# Mutations at the interface of a minibinder and an ArsR family regulator

## The starting design

The starting design was a 93-residue minibinder directed at an ArsR family transcriptional regulator from the TACK group of archaea. The target sequence used may represent only one domain of that protein.

Target: MEPILEILKDGKWHSIKEIEEKTKLHEYKLQIIIGFLTNFNFVEMRKDRGEIKAAPDFLRIIRTEKPK

Starting design: SEEAIFLRTIAELLPAAIRLILREVKKAGGKQSKKSFRRKVRKERRALKKIIPADEAERLFNEALDEVIEEDGEEFASVLNDGDYPAFAFLRQ

Computed backbone of the complex, before any changes:
């Protein structure tokens, strides 16, 4: 599981700055991923704090992902 | 590499996106579930092409679709096999 999904897996708010540091993705690439996440409604965003949180339906999916 | 992490992240997210679409279509029900699934998938595939190169988007999407069908095909059989043709066949053009 990629680092950003491990971060969001706890279902809590995480700052974009925290995510950038932990994933080793530059801001530009991270913004593309966040755009993907918001386009599919995978995350909720609170712009006043620059934070995202896994949406409930997405959280259910990433927590129940089958082992390969 | 950053590029590899980025693409692997997208590749990991695509099966989840397909499962969300299948779940929504299954919940809505109806005799046109396969057509609804096909329409929603094409919309999301087009959106993906806006954020990564089109040939990579098609490859990753097809691999994700294969994964979901292999792992969850029986769970979503009512959506995937509703009507004359399997829903996934039209997505691998």
């Amino acid at each position: 599981m990629e680092p950003i999904l491990e971060i969001l897996k706890d279902g809590k708010w995480h700052s974009i700055k925290e995510i950038e540091e932990k994933t080793k993705l530059h801001e530009y690439k991270l913004q593309i991923i966040i755009g993907f996440l918001t386009n599919f409604n995978f995350v909720e965003m609170r712009k006043d704090r620059g934070e995202i949180k896994a949406a409930p339906d997405f959280l259910r999916i990433i927590r129940t992902e089958k082992p390969k | 590499s950053e590029e590899a992490i980025f693409l692997r992240t997208i590749a990991e997210l695509l099966p989840a996106a397909i499962r969300l679409i299948l779940r929504e279509v299954k919940k809505a029900g109806g005799k046109q579930s396969k057509k609804s699934f096909r329409r929603k998938v094409r919309k999301e595939r087009r959106a993906l092409k806006k954020i990564i190169p089109a040939d990579e988007a098609e490859r990753l999407f097809n691999e994700a679709l294969d994964e979901v069908i292999e792992e969850d095909g029986e769970e979503f059989a009512s959506v995937l096999n509703d009507g004359d043709y399997p829903a996934f066949a039209f997505l691998r053009q």

The binder lay with helix 1 along a largely hydrophobic face of the target. At the start of this helix, binder E2 hydrogen-bonded to target H26, and binder E3 formed a salt bridge with target K29. Further along, binder F6, T9, L13, A17 and L20 covered a surface running from target I32 and I33, past F36, L37, F40 and F42, to I61. Helix 2 flanked this strip, with its E44, L48 and I51 against target F40, F36 and I32, respectively.

All structures and binding effects described here were predicted by a model, and experiments might show otherwise. Each trial introduced one or two mutations into the parent sequence, meaning the best design up to that point, and was compared with it.

## Contacts around the target's aromatic and aliphatic patches

In trial 1, F6Y weakened predicted binding. Binder F6, in helix 1, had packed against target K29, I32 and I33, and the tyrosine kept the same partners. Elsewhere, binder L13 lost contact with target L37, while binder L14 reached target F40. The contacts gave no clear cause, although the added hydroxyl may have been costly to place among nonpolar groups without a hydrogen-bonding partner. The mutation was dropped.

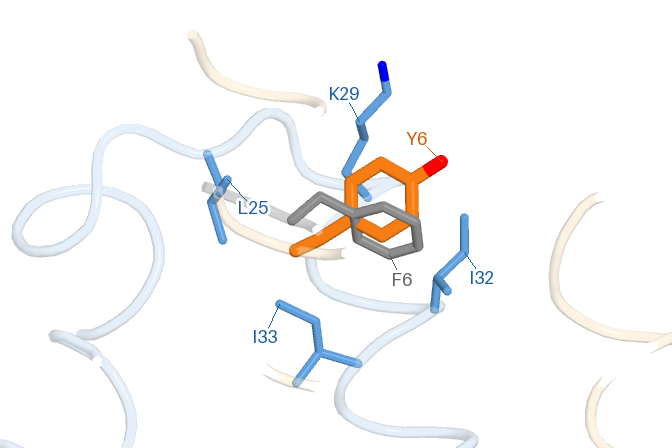
F6Y beside target L25, K29, I32 and I33, with the old side chain gray, the new one orange and target residues blue, as in all close-ups. In every panel, a dashed line is a polar contact in that particular model; the text follows the consensus of the predictions, so the two can differ.

E44Y, in trial 2, came out ahead in the prediction. The glutamate in binder helix 2 had rested on target F40, whereas the tyrosine touched both F40 and F42. An aromatic ring probably suited this pair of phenylalanines better than a carboxylate, which prefers to remain in water. The surrounding contacts also rearranged. Binder A47 settled on target F36 and F40, and the backbone of binder A16 gained a hydrogen bond to target E65. Binder L13 and L14 lost target F36, and binder A17 lost target F40. E44Y entered the parent sequence.

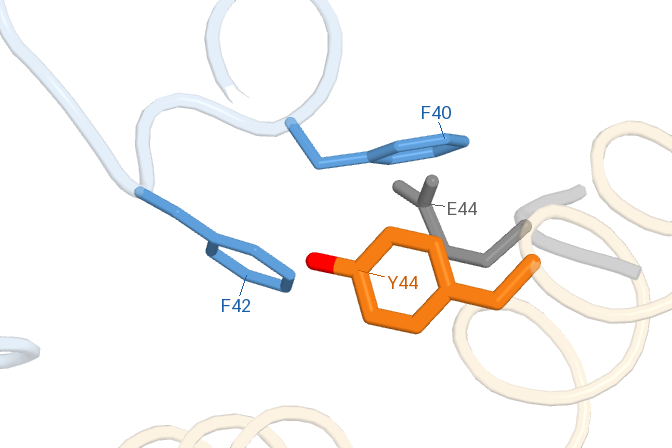
E44Y with target F40 and F42.

Trial 3 introduced F6S, and predicted binding was far weaker. The phenylalanine had covered target K29, I32 and I33, but with serine the model could not place the binder with confidence, so no new contacts could be assigned. A small polar side chain would be expected to leave this hydrophobic patch uncovered, suggesting that binder position 6 served as an anchor. F6 was retained.

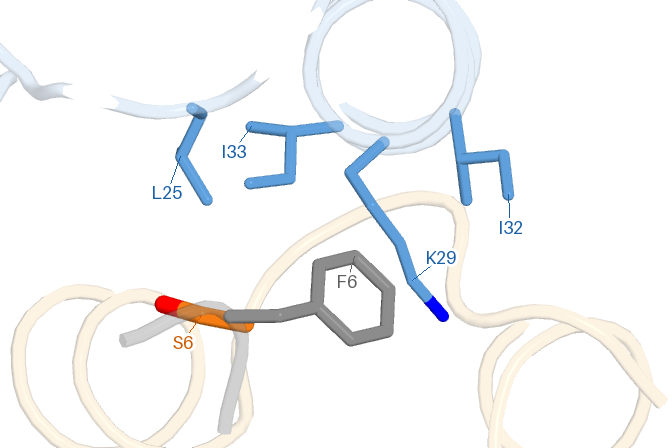
F6S, laid onto the parent's pose, with target L25, K29, I32 and I33.

## Helix 1 and the target's N-terminal region

With E12W, trial 4 came out behind in the prediction. Binder E12, in the middle of helix 1, had only grazed target P3 and L5. The tryptophan packed against target L5, F58, I61, I62 and P67, but the binder shifted on the target. Binder L13 lost target L5, and binder A16 lost both its packing on target F58 and its hydrogen bond to target E65. New contacts, including a salt bridge from binder R8 to target E2, did not compensate. The large ring seems to have won its contacts at the expense of its neighbours' fit, and it was not kept.

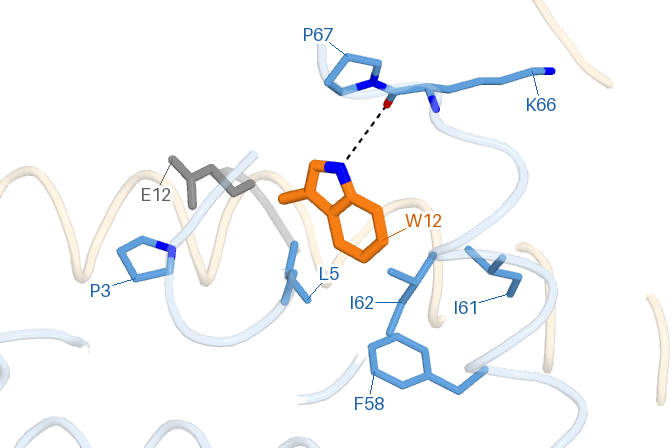
E12W among target P3, L5, F58, I61, I62, K66 and P67.

Predicted binding was weaker for E2R in trial 5. At the start of helix 1, binder E2 had hydrogen-bonded to the side chain and backbone of target H26 and packed against target H26 and K29. Arginine retained only the packing on H26. The charge reversal was a plausible cause, since it brought a long, positive side chain close to target K29. The glutamate stayed.

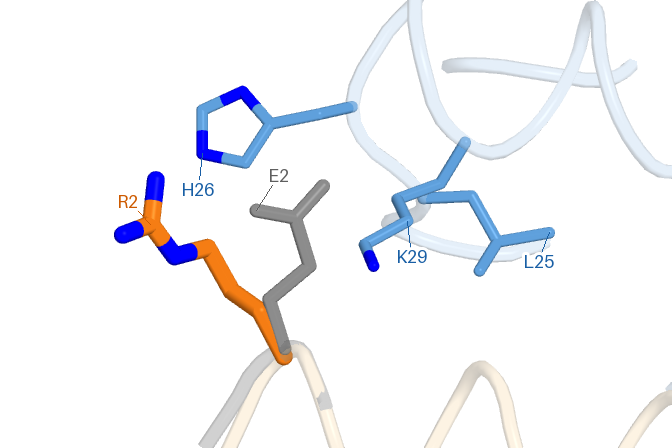
E2R near target L25, H26 and K29.

Trial 6 tested I5W, which fell behind the parent sequence in the prediction. Binder I5 had packed on target M1 and L25. Tryptophan kept these contacts and added a hydrogen bond to the backbone of target T23, while binder K27 gained a salt bridge to target D57. However, binder E2 lost its hydrogen bond to the side chain of target H26, and binder A16 lost its bond to target E65. The bulky ring may have disturbed the seating of helix 1, and the mutation was discarded.

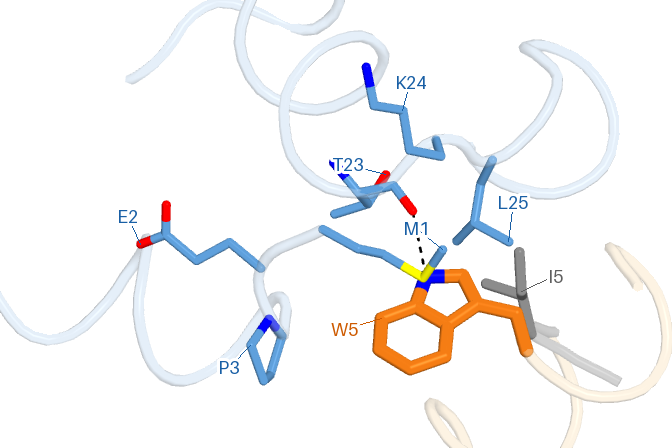
I5W with target M1, E2, P3, T23, K24 and L25.

The pair L13A+E71K, in trial 7, made predicted binding much weaker. Binder L13 had packed on target L5 and L37, which alanine scarcely reached. Binder E71, in helix 3, had no stable contact with the target, and lysine there only brushed target K66. The hydrogen bond from binder A16 to target E65 also disappeared. A gap in the middle of the hydrophobic interface seemed the likelier explanation, but the two mutations were not tested separately. Neither was kept.

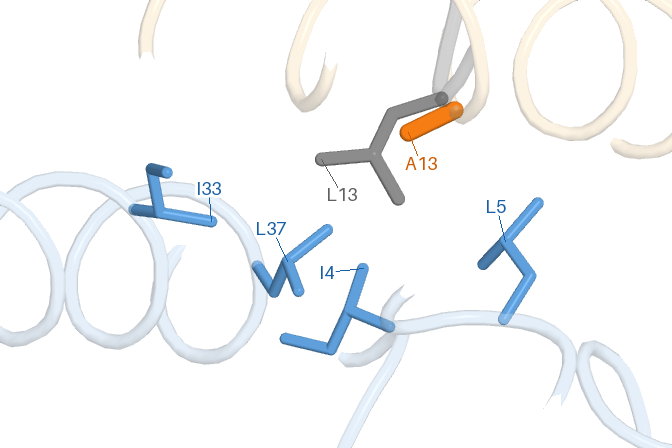
L13A facing target I4, L5, I33 and L37.

## The centre of the interface

In trial 8, predicted binding weakened with A47L. Binder A47, in helix 2, had packed against target F36 and F40, yet the larger leucine touched only F40. Binder L13 regained target F36 and binder E2 reached target L25, but the hydrogen bond from binder A16 to target E65 was lost. Helix 2 probably passed too close to the target's rings to accommodate a leucine here, and A47L was set aside.

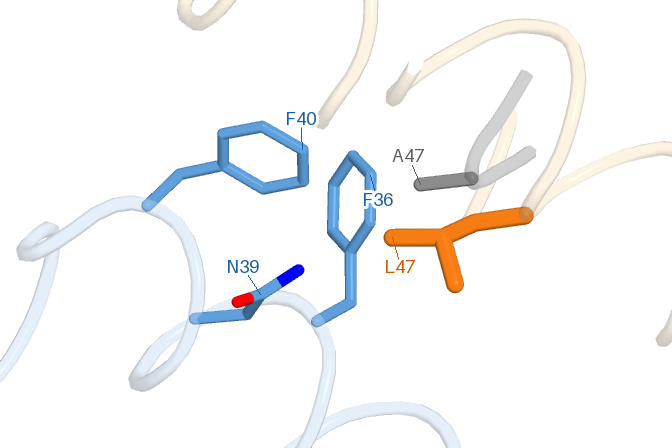
A47L beside target F36, N39 and F40.

L13I strengthened predicted binding in trial 9. Leucine had contacted target L5 and L37, whereas isoleucine contacted target I4 and L37. The gain came despite the loss of the hydrogen bond between binder E2 and the side chain of target H26. Because the two amino acids are equal in size and similarly hydrophobic, shape was the likely difference: isoleucine branches closer to the backbone and may have fitted this site more snugly. L13I was carried forward.

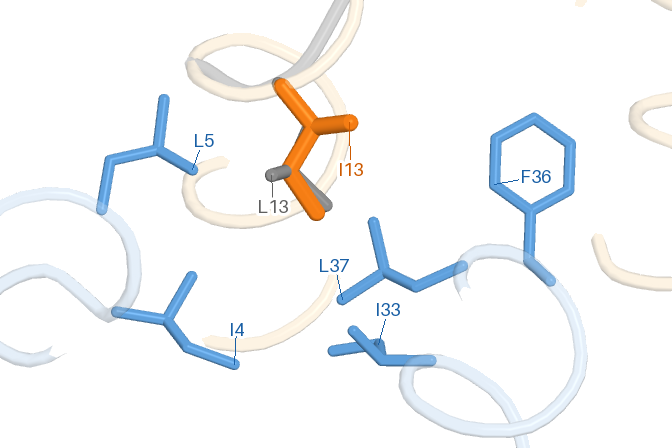
L13I with target I4, L5, I33, F36 and L37.

Trial 10, A17G, came out ahead of its parent in the prediction. Binder A17, one helical turn beyond I13, had packed on target F42, and glycine made only marginal contact with target F42 and F58. Its neighbours gained instead. Binder I13 reached target F42, binder L14 returned to target F36, and binder R23 formed a salt bridge with target D57, although one between binder E71 and target K68 was lost. Glycine usually destabilizes a helix, but removing the methyl group may have let helix 1 settle more closely. A17G joined the parent sequence.

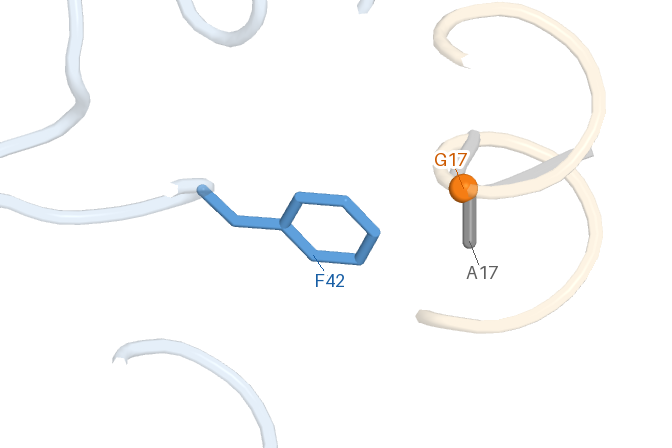
A17G opposite target F42.

For A47G+G73A, in trial 11, predicted binding was stronger. Glycine at binder position 47 only skimmed target F36 and F40, on which alanine had packed, and the adjacent binder L48 gained contact with F36. Together with the A47L result, this suggested that space at position 47 was tight. Binder position 73, in helix 4, had no lasting target contact before or after, although alanine could have stabilized that helix. The gain could not be assigned to either mutation alone, and both were carried forward.

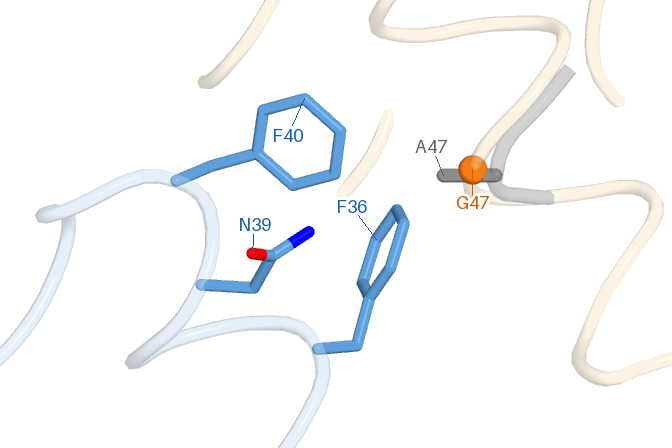
A47G next to target F36, N39 and F40.

## The rim and outer surface

Trial 12 combined I5L+K43E and left predicted binding about the same. Leucine at binder position 5 kept the contact with target L25 and added target K24. In helix 2, binder position 43 barely reached target F40 as either lysine or glutamate. Binder E71 recovered its salt bridge to target K68, while binder E2 lost its hydrogen bond to the backbone of target H26 and binder T9 lost target I4. These small changes may have offset one another, and the parent sequence stood.

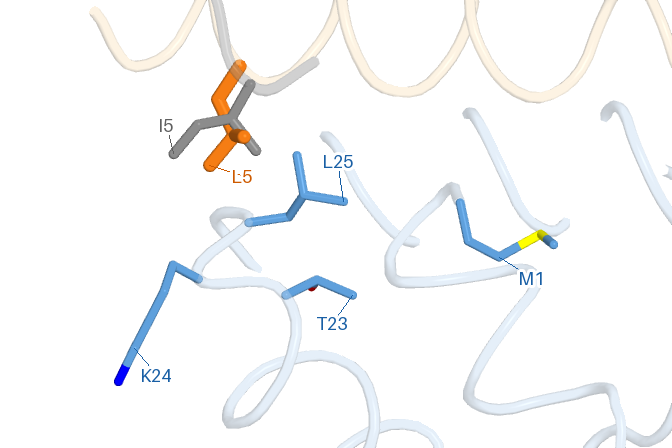
I5L with target M1, T23, K24 and L25.

E2D, in trial 13, came out level with the parent in the prediction. The shorter aspartate still packed on target H26 but no longer hydrogen-bonded to its backbone, so that bond appeared to contribute little. Since arginine had fared worse at this binder position, charge or size probably mattered more than the precise bond. E2D was not adopted.

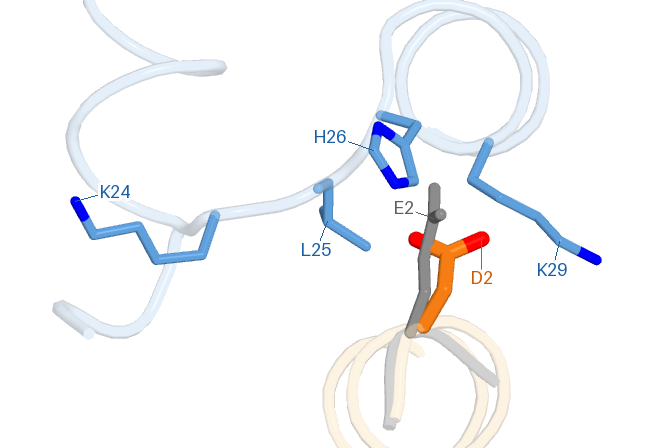
E2D near target K24, L25, H26 and K29.

Predicted binding was again essentially unchanged in trial 14, with E2D+I5L. Binder D2 packed on target H26 without the backbone hydrogen bond, and binder L5 touched target M1 and K24 as well as L25. Binder R19 gained contact with target E65, and binder T9 lost target I4. Given the result for E2D alone, leucine and isoleucine appeared interchangeable at binder position 5. The pair was not kept.

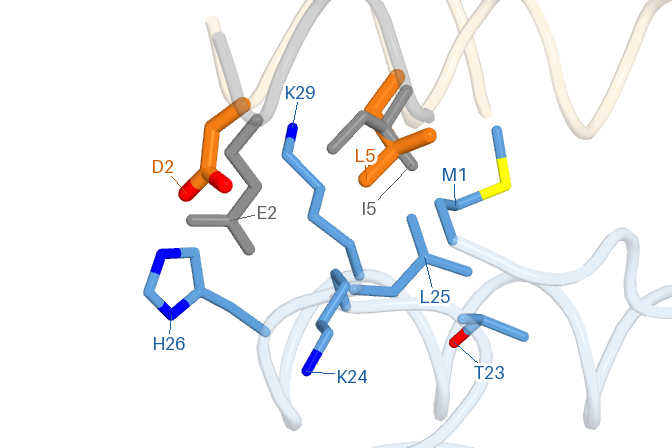
E2D+I5L with target M1, T23, K24, L25, H26 and K29.

In trial 15, K35R made no appreciable difference to predicted binding. Neither lysine nor arginine at this position in binder helix 2 contacted the target consistently, and the exchange preserved the positive charge. The parent sequence kept K35.

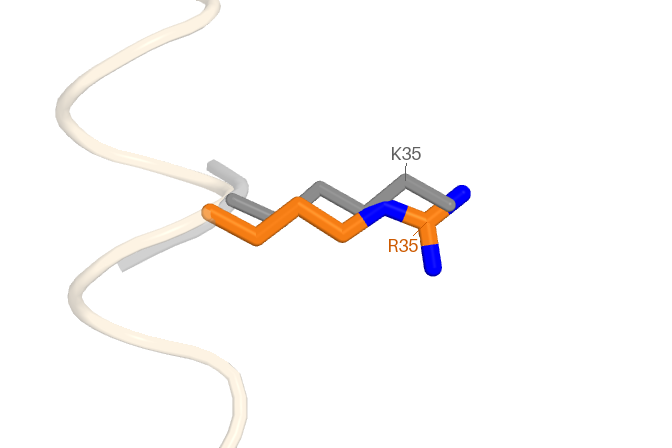
K35R, with no target residue near enough to be drawn.

## The inner face of helix 1

T9I+I13L, in trial 16, came out far behind in the prediction. Binder T9 had packed on target I4 and I33, and isoleucine extended these contacts to target T23 and L25. At binder position 13, the return to leucine exchanged target I4 and F42 for L5 while keeping L37. Binder L14 lost target F36, and binder R23 gained packing on target D57 and R60. The loss agreed with the earlier preference for I13, but crowding by the larger residue at position 9 may also have contributed. Their shares could not be separated, and both were dropped.

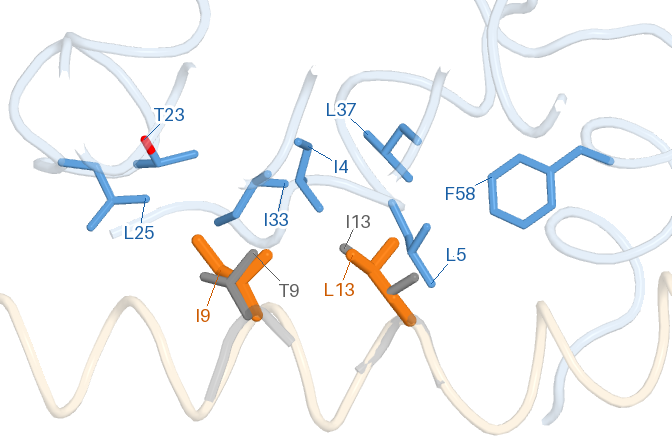
T9I+I13L with target I4, L5, T23, L25, I33, L37 and F58.

F6L gave weaker predicted binding in trial 17. Leucine kept the contacts with target K29 and I33 but lost I32, while binder E12 picked up target P3. With tyrosine and serine also behind, the site seemed to favor a side chain that was both broad and fully nonpolar. F6 remained.

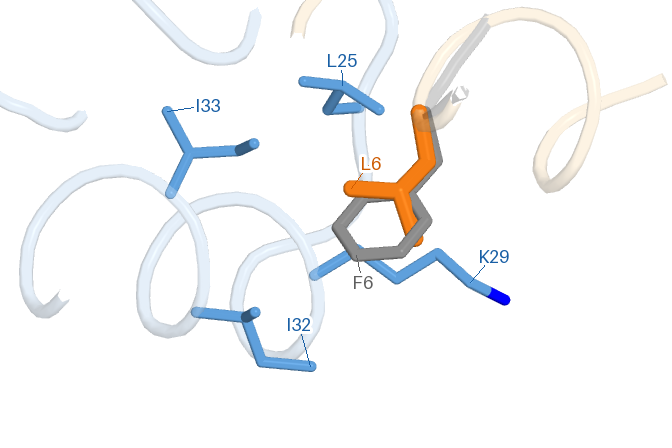
F6L beside target L25, K29, I32 and I33.

## The final design

The best design overall was that of trial 11, carrying L13I+A17G+E44Y+A47G+G73A. Its predicted binding was far stronger than that of the starting design, and its interface was modelled with confidence.

Final design: SEEAIFLRTIAEILPAGIRLILREVKKAGGKQSKKSFRRKVRKYRRGLKKIIPADEAERLFNEALDEVIEEDAEEFASVLNDGDYPAFAFLRQ

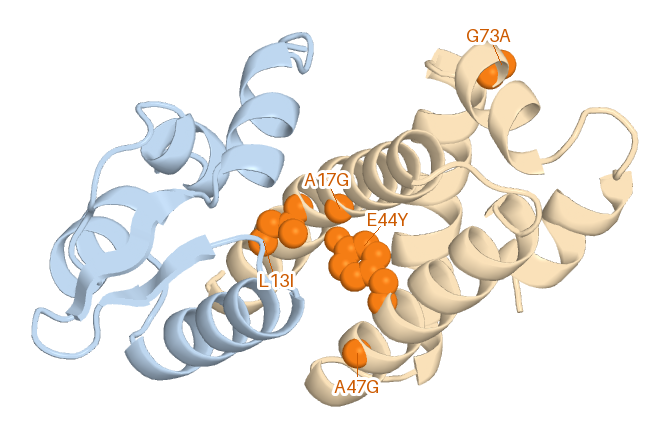
The whole final complex, with the target pale blue, the binder pale orange and the side chains that differ from the start as orange spheres.

## What the target wants from a binder

The predictions favored a closely fitted hydrophobic interface carried by three binder positions. Position 6 did best with phenylalanine, spanning target K29, I32 and I33. Position 13 favored isoleucine, against target I4, L37 and F42, and position 44 favored tyrosine over glutamate, against target F36, F40 and F42. Binder T9, L14, L20, L48 and I51 supplied the surrounding packing, though none was varied alone.

Where the helices passed close to the target's phenylalanines, the predictions favored minimal side chains: glycine at binder position 17 and probably at 47, where it was tested only alongside G73A. At the rim, binder position 2 accepted either acidic residue, and position 5 accepted isoleucine or leucine.

The predictions argued against tryptophan at binder positions 5 and 12, leucine at 47, arginine at 2, a smaller or more polar residue at 6, and probably alanine at 13. Extra contacts by a mutated residue were no guarantee of stronger predicted binding, which appeared to depend more on how well its neighbours stayed seated on the target.